The target is a RES domain-containing protein.

Target sequence: MAIIYQASNFGDADLRVALVERGMADLLVHRVAARGLAHGDALWYSTRHREDASVRVFFVSPGMAQLKIFFVPNQDEAGWQRPRPPAIHLR

Starting binder, a 75-residue minibinder: QQQEEEEDQLSDAEMLRLPEENILSTGGLSRAELERQVRVFEKQARVLGADDVAPELIRRIRRAIAAASASHQHQ

Modelled complex:
């Protein structure tokens, strides 16, 4: 499950992420309302609690990011736009 | 009781504010890069249904753009 904690600094994060235009995104993400719905890589539940998170992300500019995302309104739109890099783990 | 469950997740507005703060506090972005980020945040706020907070977030970025431009005019 992709349970995401948004870190306040780089040292507290596992992954640098940037918000970009849809056409530039590696992953289209849909936000879900409950932890049990956050299946796979593209359905995210954003927790306030670091200890519950599967991954801690730090948002940065696109030039510094390991993963570029765009949030989408429908689950059907969510998914990888390129092959998932092996080093990136959201679960 | 149900209200406590919803406080566990960041709202759409709270989620968008952190990337904006990180980008503005880091500095070093050109005017063109900041303007691109404004467009991204505007689209994302609309998609997420956070349209009521988007003008505030965009205004803060535009203030940063103006401040950067003013600094270059004072050589």
């Amino acid at each position: 499950m992709a349970i995401i904690y948004q870190a306040s600094n780089f040292g507290d994060a596992d992954l640098r992420v940037a918000l970009v235009e849809r056409g530039m995104a590696d992953l289209l993400v849909h936000r879900v309302a409950a932890r049990g719905l956050a299946h796979g890589d593209a359905l995210w539940y954003s927790t306030r609690h670091r200890e519950d998170a599967s991954v801690r992300v730090f948002f940065v500019s696109p030039g510094m990011a390991q993963l570029k995302i765009f949030f989408v309104p429908n689950q059907d739109e969510a998914g990888w736009q390129r092959p998932r890099p092996p080093a990136i783990h959201l679960r | 009781q149900q209200q406590e469950e919803e406080e566990d997740q960041l709202s759409d507005a709270e989620m968008l504010r952190l990337p904006e703060e990180n980008i503005l506090s880091t500095g070093g972005l050109s005017r063109a890069e900041l303007e691109r980020q404004v467009r991204v945040f505007e689209k994302q706020a609309r998609v997420l249904g956070a349209d009521d907070v988007a003008p505030e977030l965009i205004r803060r970025i535009r203030r940063a753009i103006a401040a950067a431009s003013a600094s270059h005019q004072h050589q």

The site spans several target strands and loops. It offers nonpolar side chains, including L19, F58, F59, F70 and F71, and a more polar stretch around R31, Y45, S46 and R48. The binder meets it with an N-terminal loop and two helices. All structures and binding changes here come from computer prediction, not laboratory measurement.

Each design is compared with the parent sequence, the best so far. Mutations are always in the binder, and target residues are labelled as such.

## Design 1

If E14W/V40F were made, would predicted binding suffer?

Result: Yes, severely. In the parent, E14 on helix 1 forms a salt bridge with target R48, and V40 on helix 2 rests against target L19, V20 and E21. The variant yields no reliable complex. Lost charge pairing or crowding by the rings could be responsible.

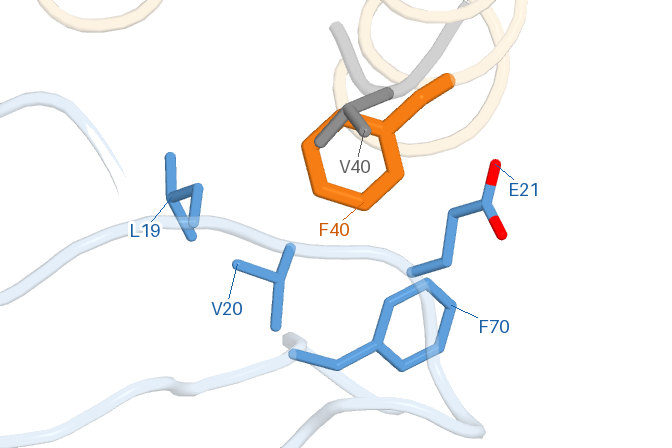
V40F beside target L19, V20, E21 and F70, with the old side chain gray, the new one orange and target residues blue. In every panel, a dashed line is a polar contact in that particular model; the text goes by what most predictions agree on, which may be fewer bonds.

## Design 2

Does M15T/N22V help or hurt predicted binding?

Result: It hurts greatly. On helix 1, M15 lies against target R31 and F71, while N22 touches target F58 and hydrogen-bonds to the backbone of target F59. The variant cannot be placed with confidence. Threonine has less reach and valine's side chain cannot hydrogen-bond, but their effects are not separated here.

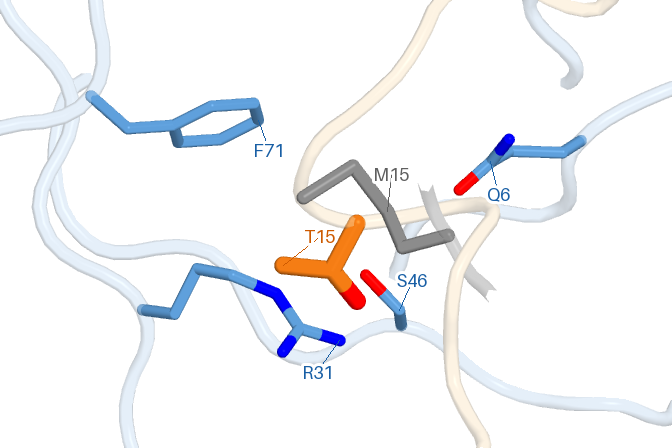
M15T, laid onto the parent's pose, near target Q6, R31, S46 and F71.

## Design 3

Suppose E14K/L18S is introduced. What happens to predicted binding?

Result: It falls sharply. Lysine puts a positive charge where E14 pairs with target R48, and serine shortens the helix 1 side chain touching target Q6. Repulsion is plausible, though there is no dependable structure to check.

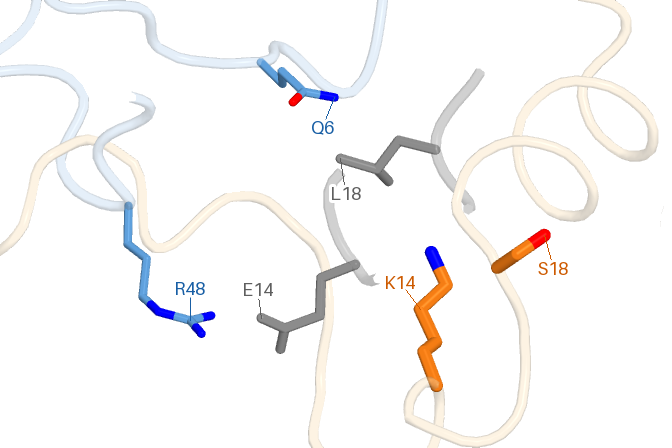
L18S and E14K, laid onto the parent's pose, with target Q6 and R48.

## Design 4

Would one expect Q2N/P19A to bind less well than the parent?

Result: No, much better binding is expected. Position 2, in the N-terminal loop, has no lasting contact before or after. In helix 1, P19 touches target L19 and F59, whereas A19 keeps only F59. Binder N22 and I23 gain packing against target F59, and T26 against target F58, although L18 slips off target Q6.

Alanine suits a helix better than proline and may let this one settle closer, though it is not tested alone. This design becomes the parent sequence.

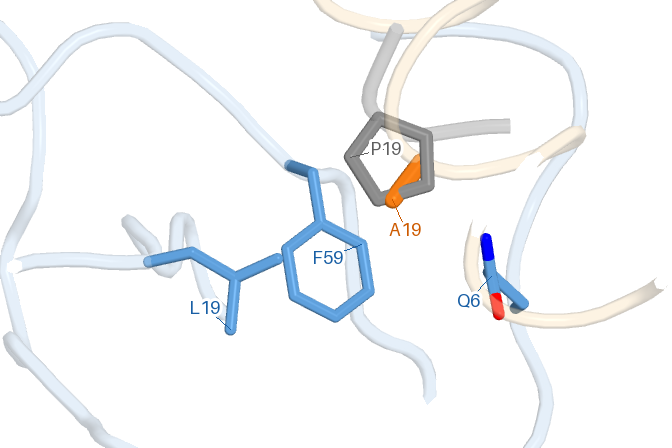
P19A with target Q6, L19 and F59.

## Design 5

If E14Y/V47Q were made, would predicted binding suffer?

Result: Yes. Y14 loses the salt bridge to target R48 and finds no steady replacement. On helix 2, V47 touches target F70, V72 and P73, but Q47 misses V72, perhaps because a polar amide suits that nonpolar patch poorly. The binder's loop also loses contacts with target S46.

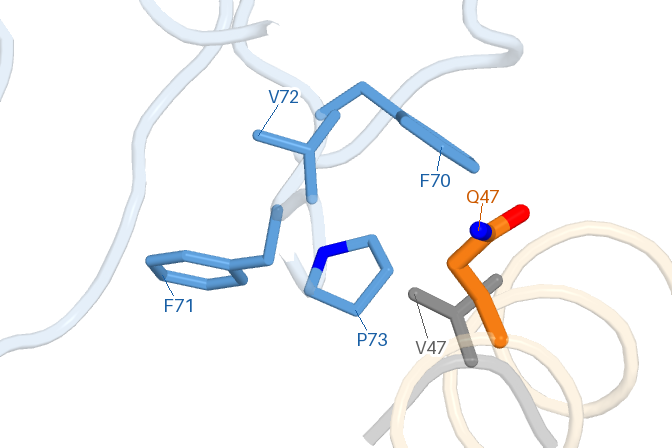
V47Q against target F70, F71, V72 and P73.

## Design 6

Does Q9R/N22V help or hurt predicted binding?

Result: Neither. In the loop, R9 retains Q9's hydrogen bond to the target V32 backbone, but drops those to target S46 and R48 and brings a like charge near target R31. V22 keeps contact with target F58 while losing N22's hydrogen bonds. Its tolerance here casts suspicion on M15T in design 2, although the parent differs.

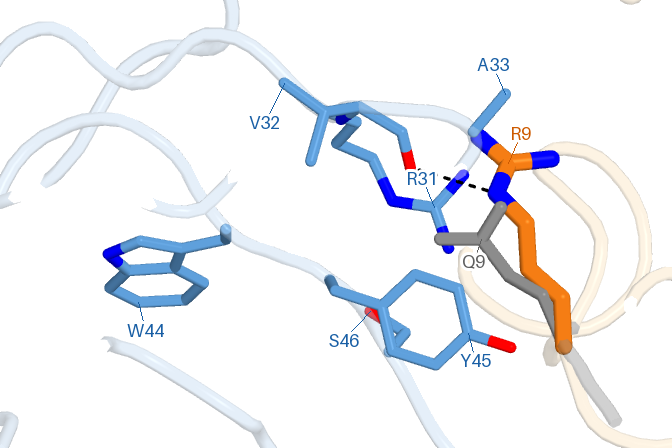
Q9R among target R31, V32, A33, Y45 and S46.

## Design 7

Suppose F41M/K43H is introduced. What happens to predicted binding?

Result: It stays about level. On helix 2, M41 only grazes target L19, which F41 contacts well. H43 hydrogen-bonds to target E21 and meets target F70, where K43 makes little contact. The loss and gain may cancel.

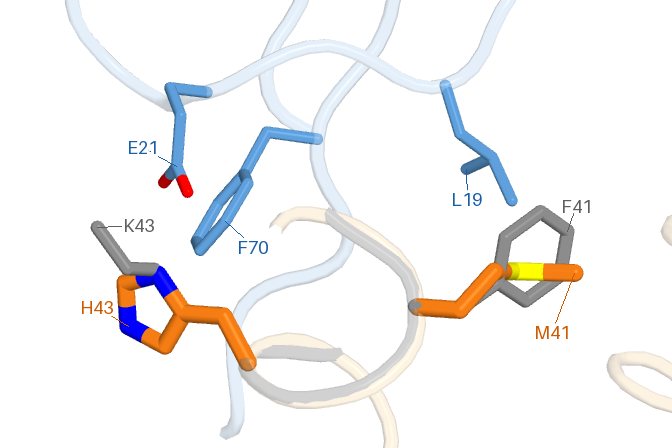
K43H and F41M with target L19, E21 and F70.

## Design 8

Would one expect D8W/E14Q to bind less well than the parent?

Result: No, comparable binding is expected. In the loop, W8 trades D8's salt bridge with target R35 and hydrogen bonds with target Y45 and R48 for contact with target H49. Q14 replaces the salt bridge to target R48 with a hydrogen bond, suggesting that a neutral polar partner can suffice.

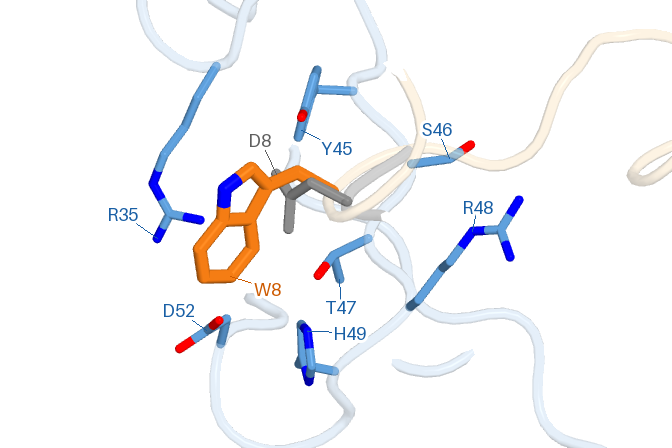
D8W near target R35, Y45, R48, H49 and D52.

## Design 9

If D8G/D12N were made, would predicted binding suffer?

Result: No, it would hold steady. G8 gives up the aspartate's bonds and merely brushes the target. On helix 1, N12 hydrogen-bonds to target R31 in place of D12's salt bridge. Neither charge appears essential.

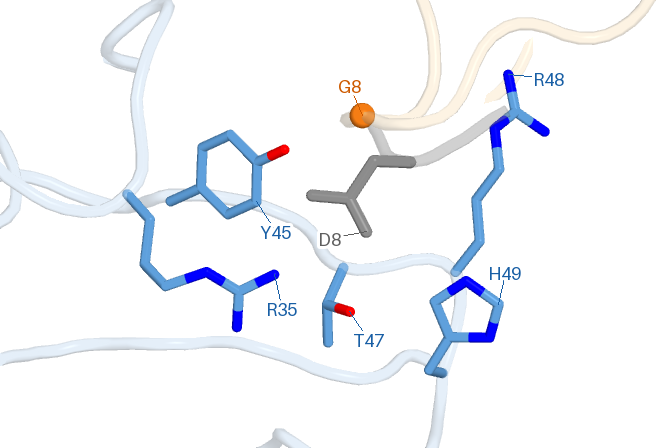
D8G near target R35, Y45, R48 and H49.

## Design 10

Does D8L/Q44R help or hurt predicted binding?

Result: It hurts badly. On helix 2, Q44 nestles against target L19, F70 and F71 and hydrogen-bonds to the F71 backbone. The variant has no trustworthy bound structure. Since position 8 accepts both tryptophan and glycine, the likelier cause is a long, charged arginine in this nonpolar setting.

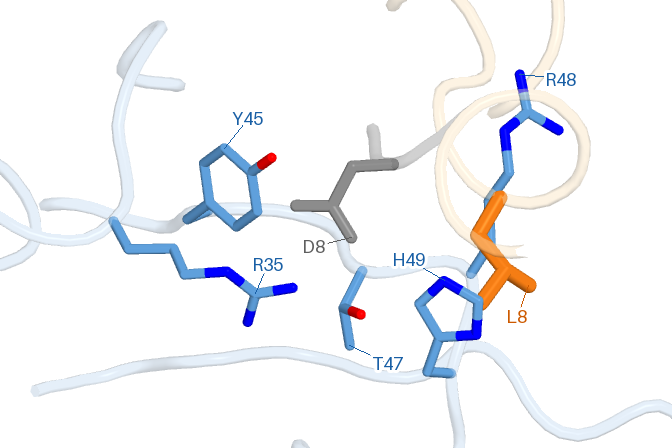
D8L, laid onto the parent's pose, near target R35, Y45, R48 and H49.

## Design 11

Suppose L18A/I23V is introduced. What happens to predicted binding?

Result: It changes little. L18 hardly reaches target Q6, and A18 takes over M15's backbone hydrogen bond to it. V23 preserves I23's contacts with target F59 and V60 and adds a backbone hydrogen bond to F59. Smaller nonpolar side chains seem adequate at both helix 1 positions.

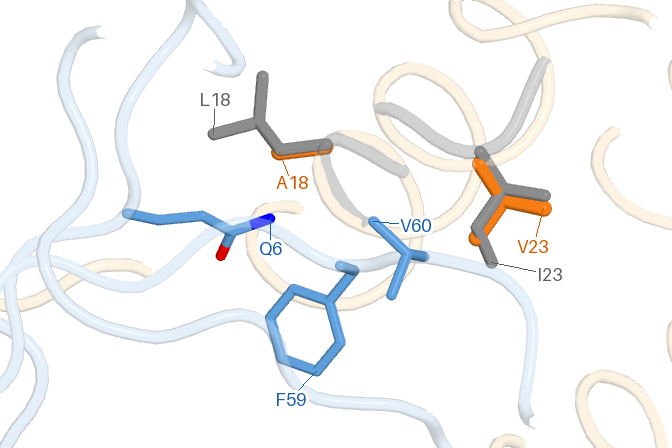
I23V and L18A with target Q6, F59 and V60.

## Design 12

Would one expect N22Q/K43F to bind less well than the parent?

Result: Yes, weaker binding is expected. Q22 preserves N22's packing and its hydrogen bonds to the backbone of target A7 and F59. F43 gains contact with target F70, but binder V47 loses target F70 and V72. The new ring may displace its neighbor, though Q22 cannot be ruled out.

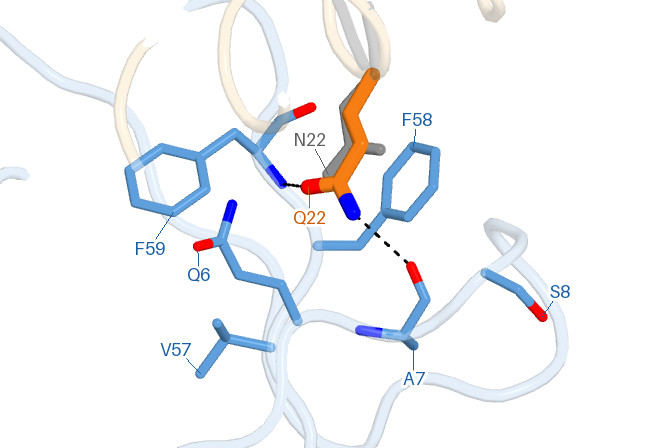
N22Q near target A7, S8, F58 and F59.

## Design 13

If E7P/E35R were made, would predicted binding suffer?

Result: No, it would remain similar. Loop residue E7 only skims target R48, and P7 makes a backbone hydrogen bond to it. Binder position 35, on helix 2, has no persistent target contact with either charge.

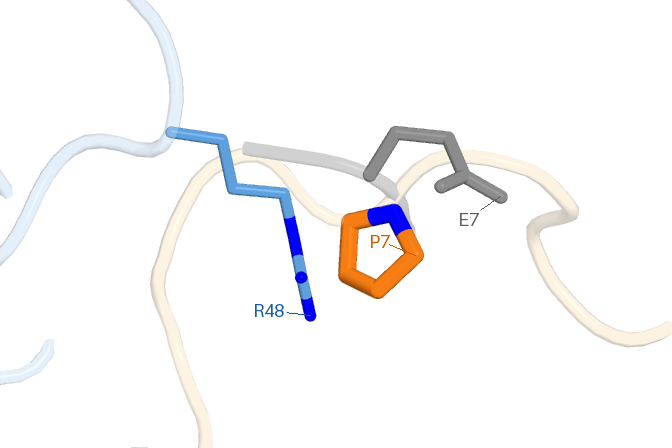
E7P beside target R48.

## Design 14

Does A19Y/Q44H help or hurt predicted binding?

Result: It hurts heavily. Y19 adds target L19 to alanine's contact with target F59, and H44 retains Q44's contacts. Farther away, Q9 loses target S46 and L10 loses packing on target R48, while other loop contacts form. The local contacts do not explain the drop, though either ring might shift the binder.

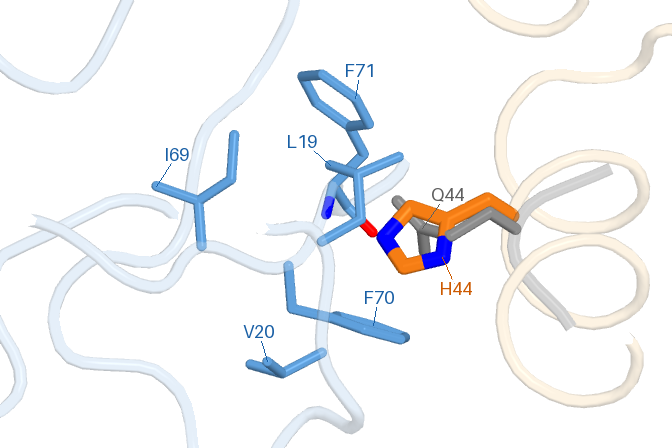
Q44H with target L19, V20, F70 and F71.

## Design 15

Suppose D8G/V47I is introduced. What happens to predicted binding?

Result: It stays put. G8 again sheds the aspartate's bonds. I47 maintains valine's contacts with target F70, V72 and P73, consistent with this patch suiting a branched nonpolar side chain.

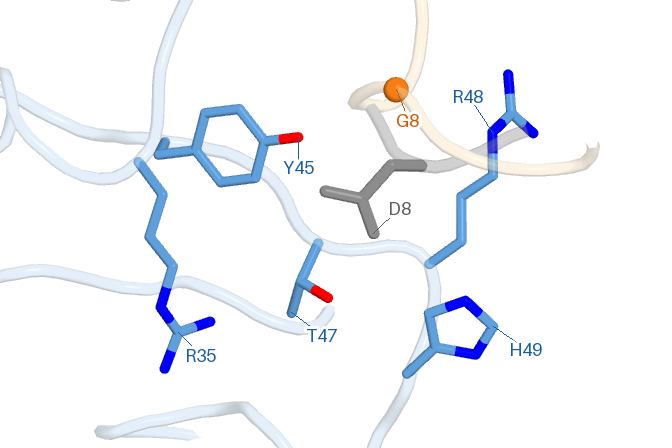
D8G beside target R35, Y45, R48 and H49.

## Design 16

Would one expect M15L/Q44T to bind less well than the parent?

Result: No, similar binding is expected. L15 keeps methionine's packing against target R31 and F71, without the backbone hydrogen bond to target Q6. T44 touches only target F71 and loses glutamine's hydrogen bond, so that bond seems dispensable. New hydrogen bonds from the loop to target Y45 and H49 may compensate.

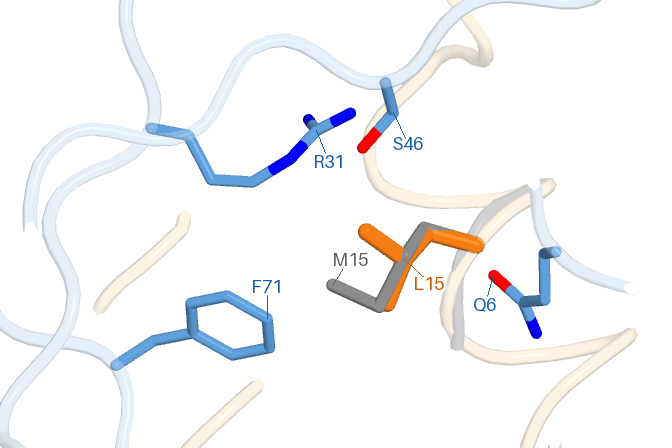
M15L with target Q6, R31, S46 and F71.

## Design 17

If E7N/A19F were made, would predicted binding suffer?

Result: Yes, greatly. N7, like E7, scarcely meets target R48. F19 reaches target L19 as well as F59, but the packing that N22, I23 and T26 gain in design 4 disappears. A large residue at binder position 19 probably props helix 1 away from target F58 and F59.

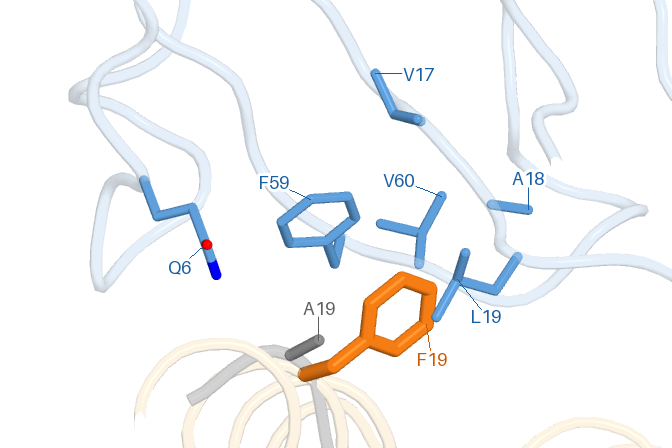
A19F near target Q6, L19, F59 and V60.

## Design 18

Does Q9G/G27R help or hurt predicted binding?

Result: It helps. G9 loses glutamine's side-chain contacts but hydrogen-bonds through its backbone to target Y45 and R48. Binder E7 now lies against target A34 and Y45 and hydrogen-bonds to Y45, while T26 loses target F58 and V47 loses target F70. Position 27, in the loop between the helices, has no stable contact before or after.

Glycine's flexibility may let the N-terminal loop fit better, although the mutations are not tested separately. Both are kept.

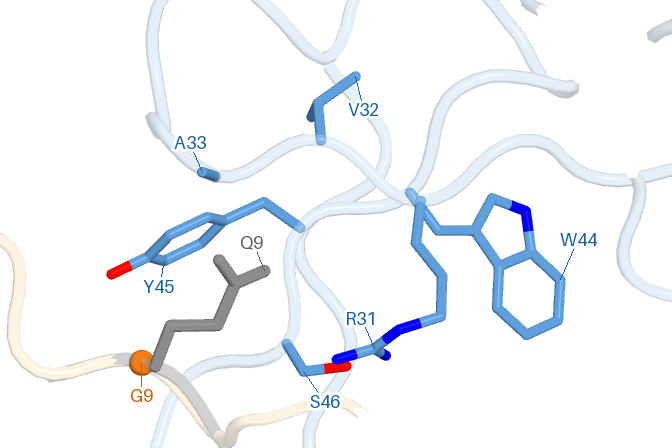
Q9G among target R31, V32, A33, Y45 and S46.

## What the predictions favor

Design 18 is the best overall. It carries Q2N/P19A/Q9G/G27R and is predicted to bind far better than the starting binder, with a confidently modelled interface.

Final sequence: QNQEEEEDGLSDAEMLRLAEENILSTRGLSRAELERQVRVFEKQARVLGADDVAPELIRRIRRAIAAASASHQHQ

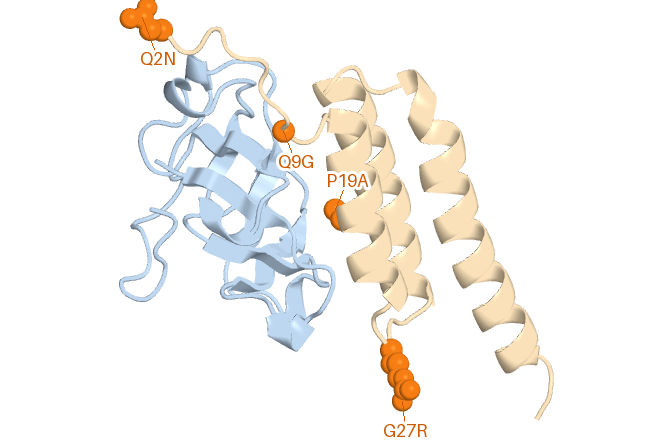
The final complex, with the target pale blue, the binder pale orange and side chains that differ from the start as orange spheres.

Because the mutations come in pairs, preferences at single positions are inferences. The predictions favor helix 1 lying close to target F58, F59 and V60, with alanine at binder position 19, asparagine at 22 (valine is tolerated) and isoleucine or valine at 23. Methionine or leucine at 15 covers target R31 and F71. Acids or their amides at 12 and 14 suit target R31 and R48.

On helix 2, the favored design sets V40 and F41 against target L19, and L48 against target F71. Glutamine or threonine fits at 44, and valine or isoleucine at 47. The N-terminal loop holds target Y45, S46 and R48 largely through its backbone, with glycine favored at 9 and considerable freedom at 8.

The substitutions to avoid are those found only in designs with weaker predicted binding: aromatic rings at 14, 19 or 40, lysine at 14, threonine at 15, arginine or histidine at 44, phenylalanine at 43 and glutamine at 47. At position 19 especially, the predictions favor leaving room for the neighbors to reach the target over adding a contact.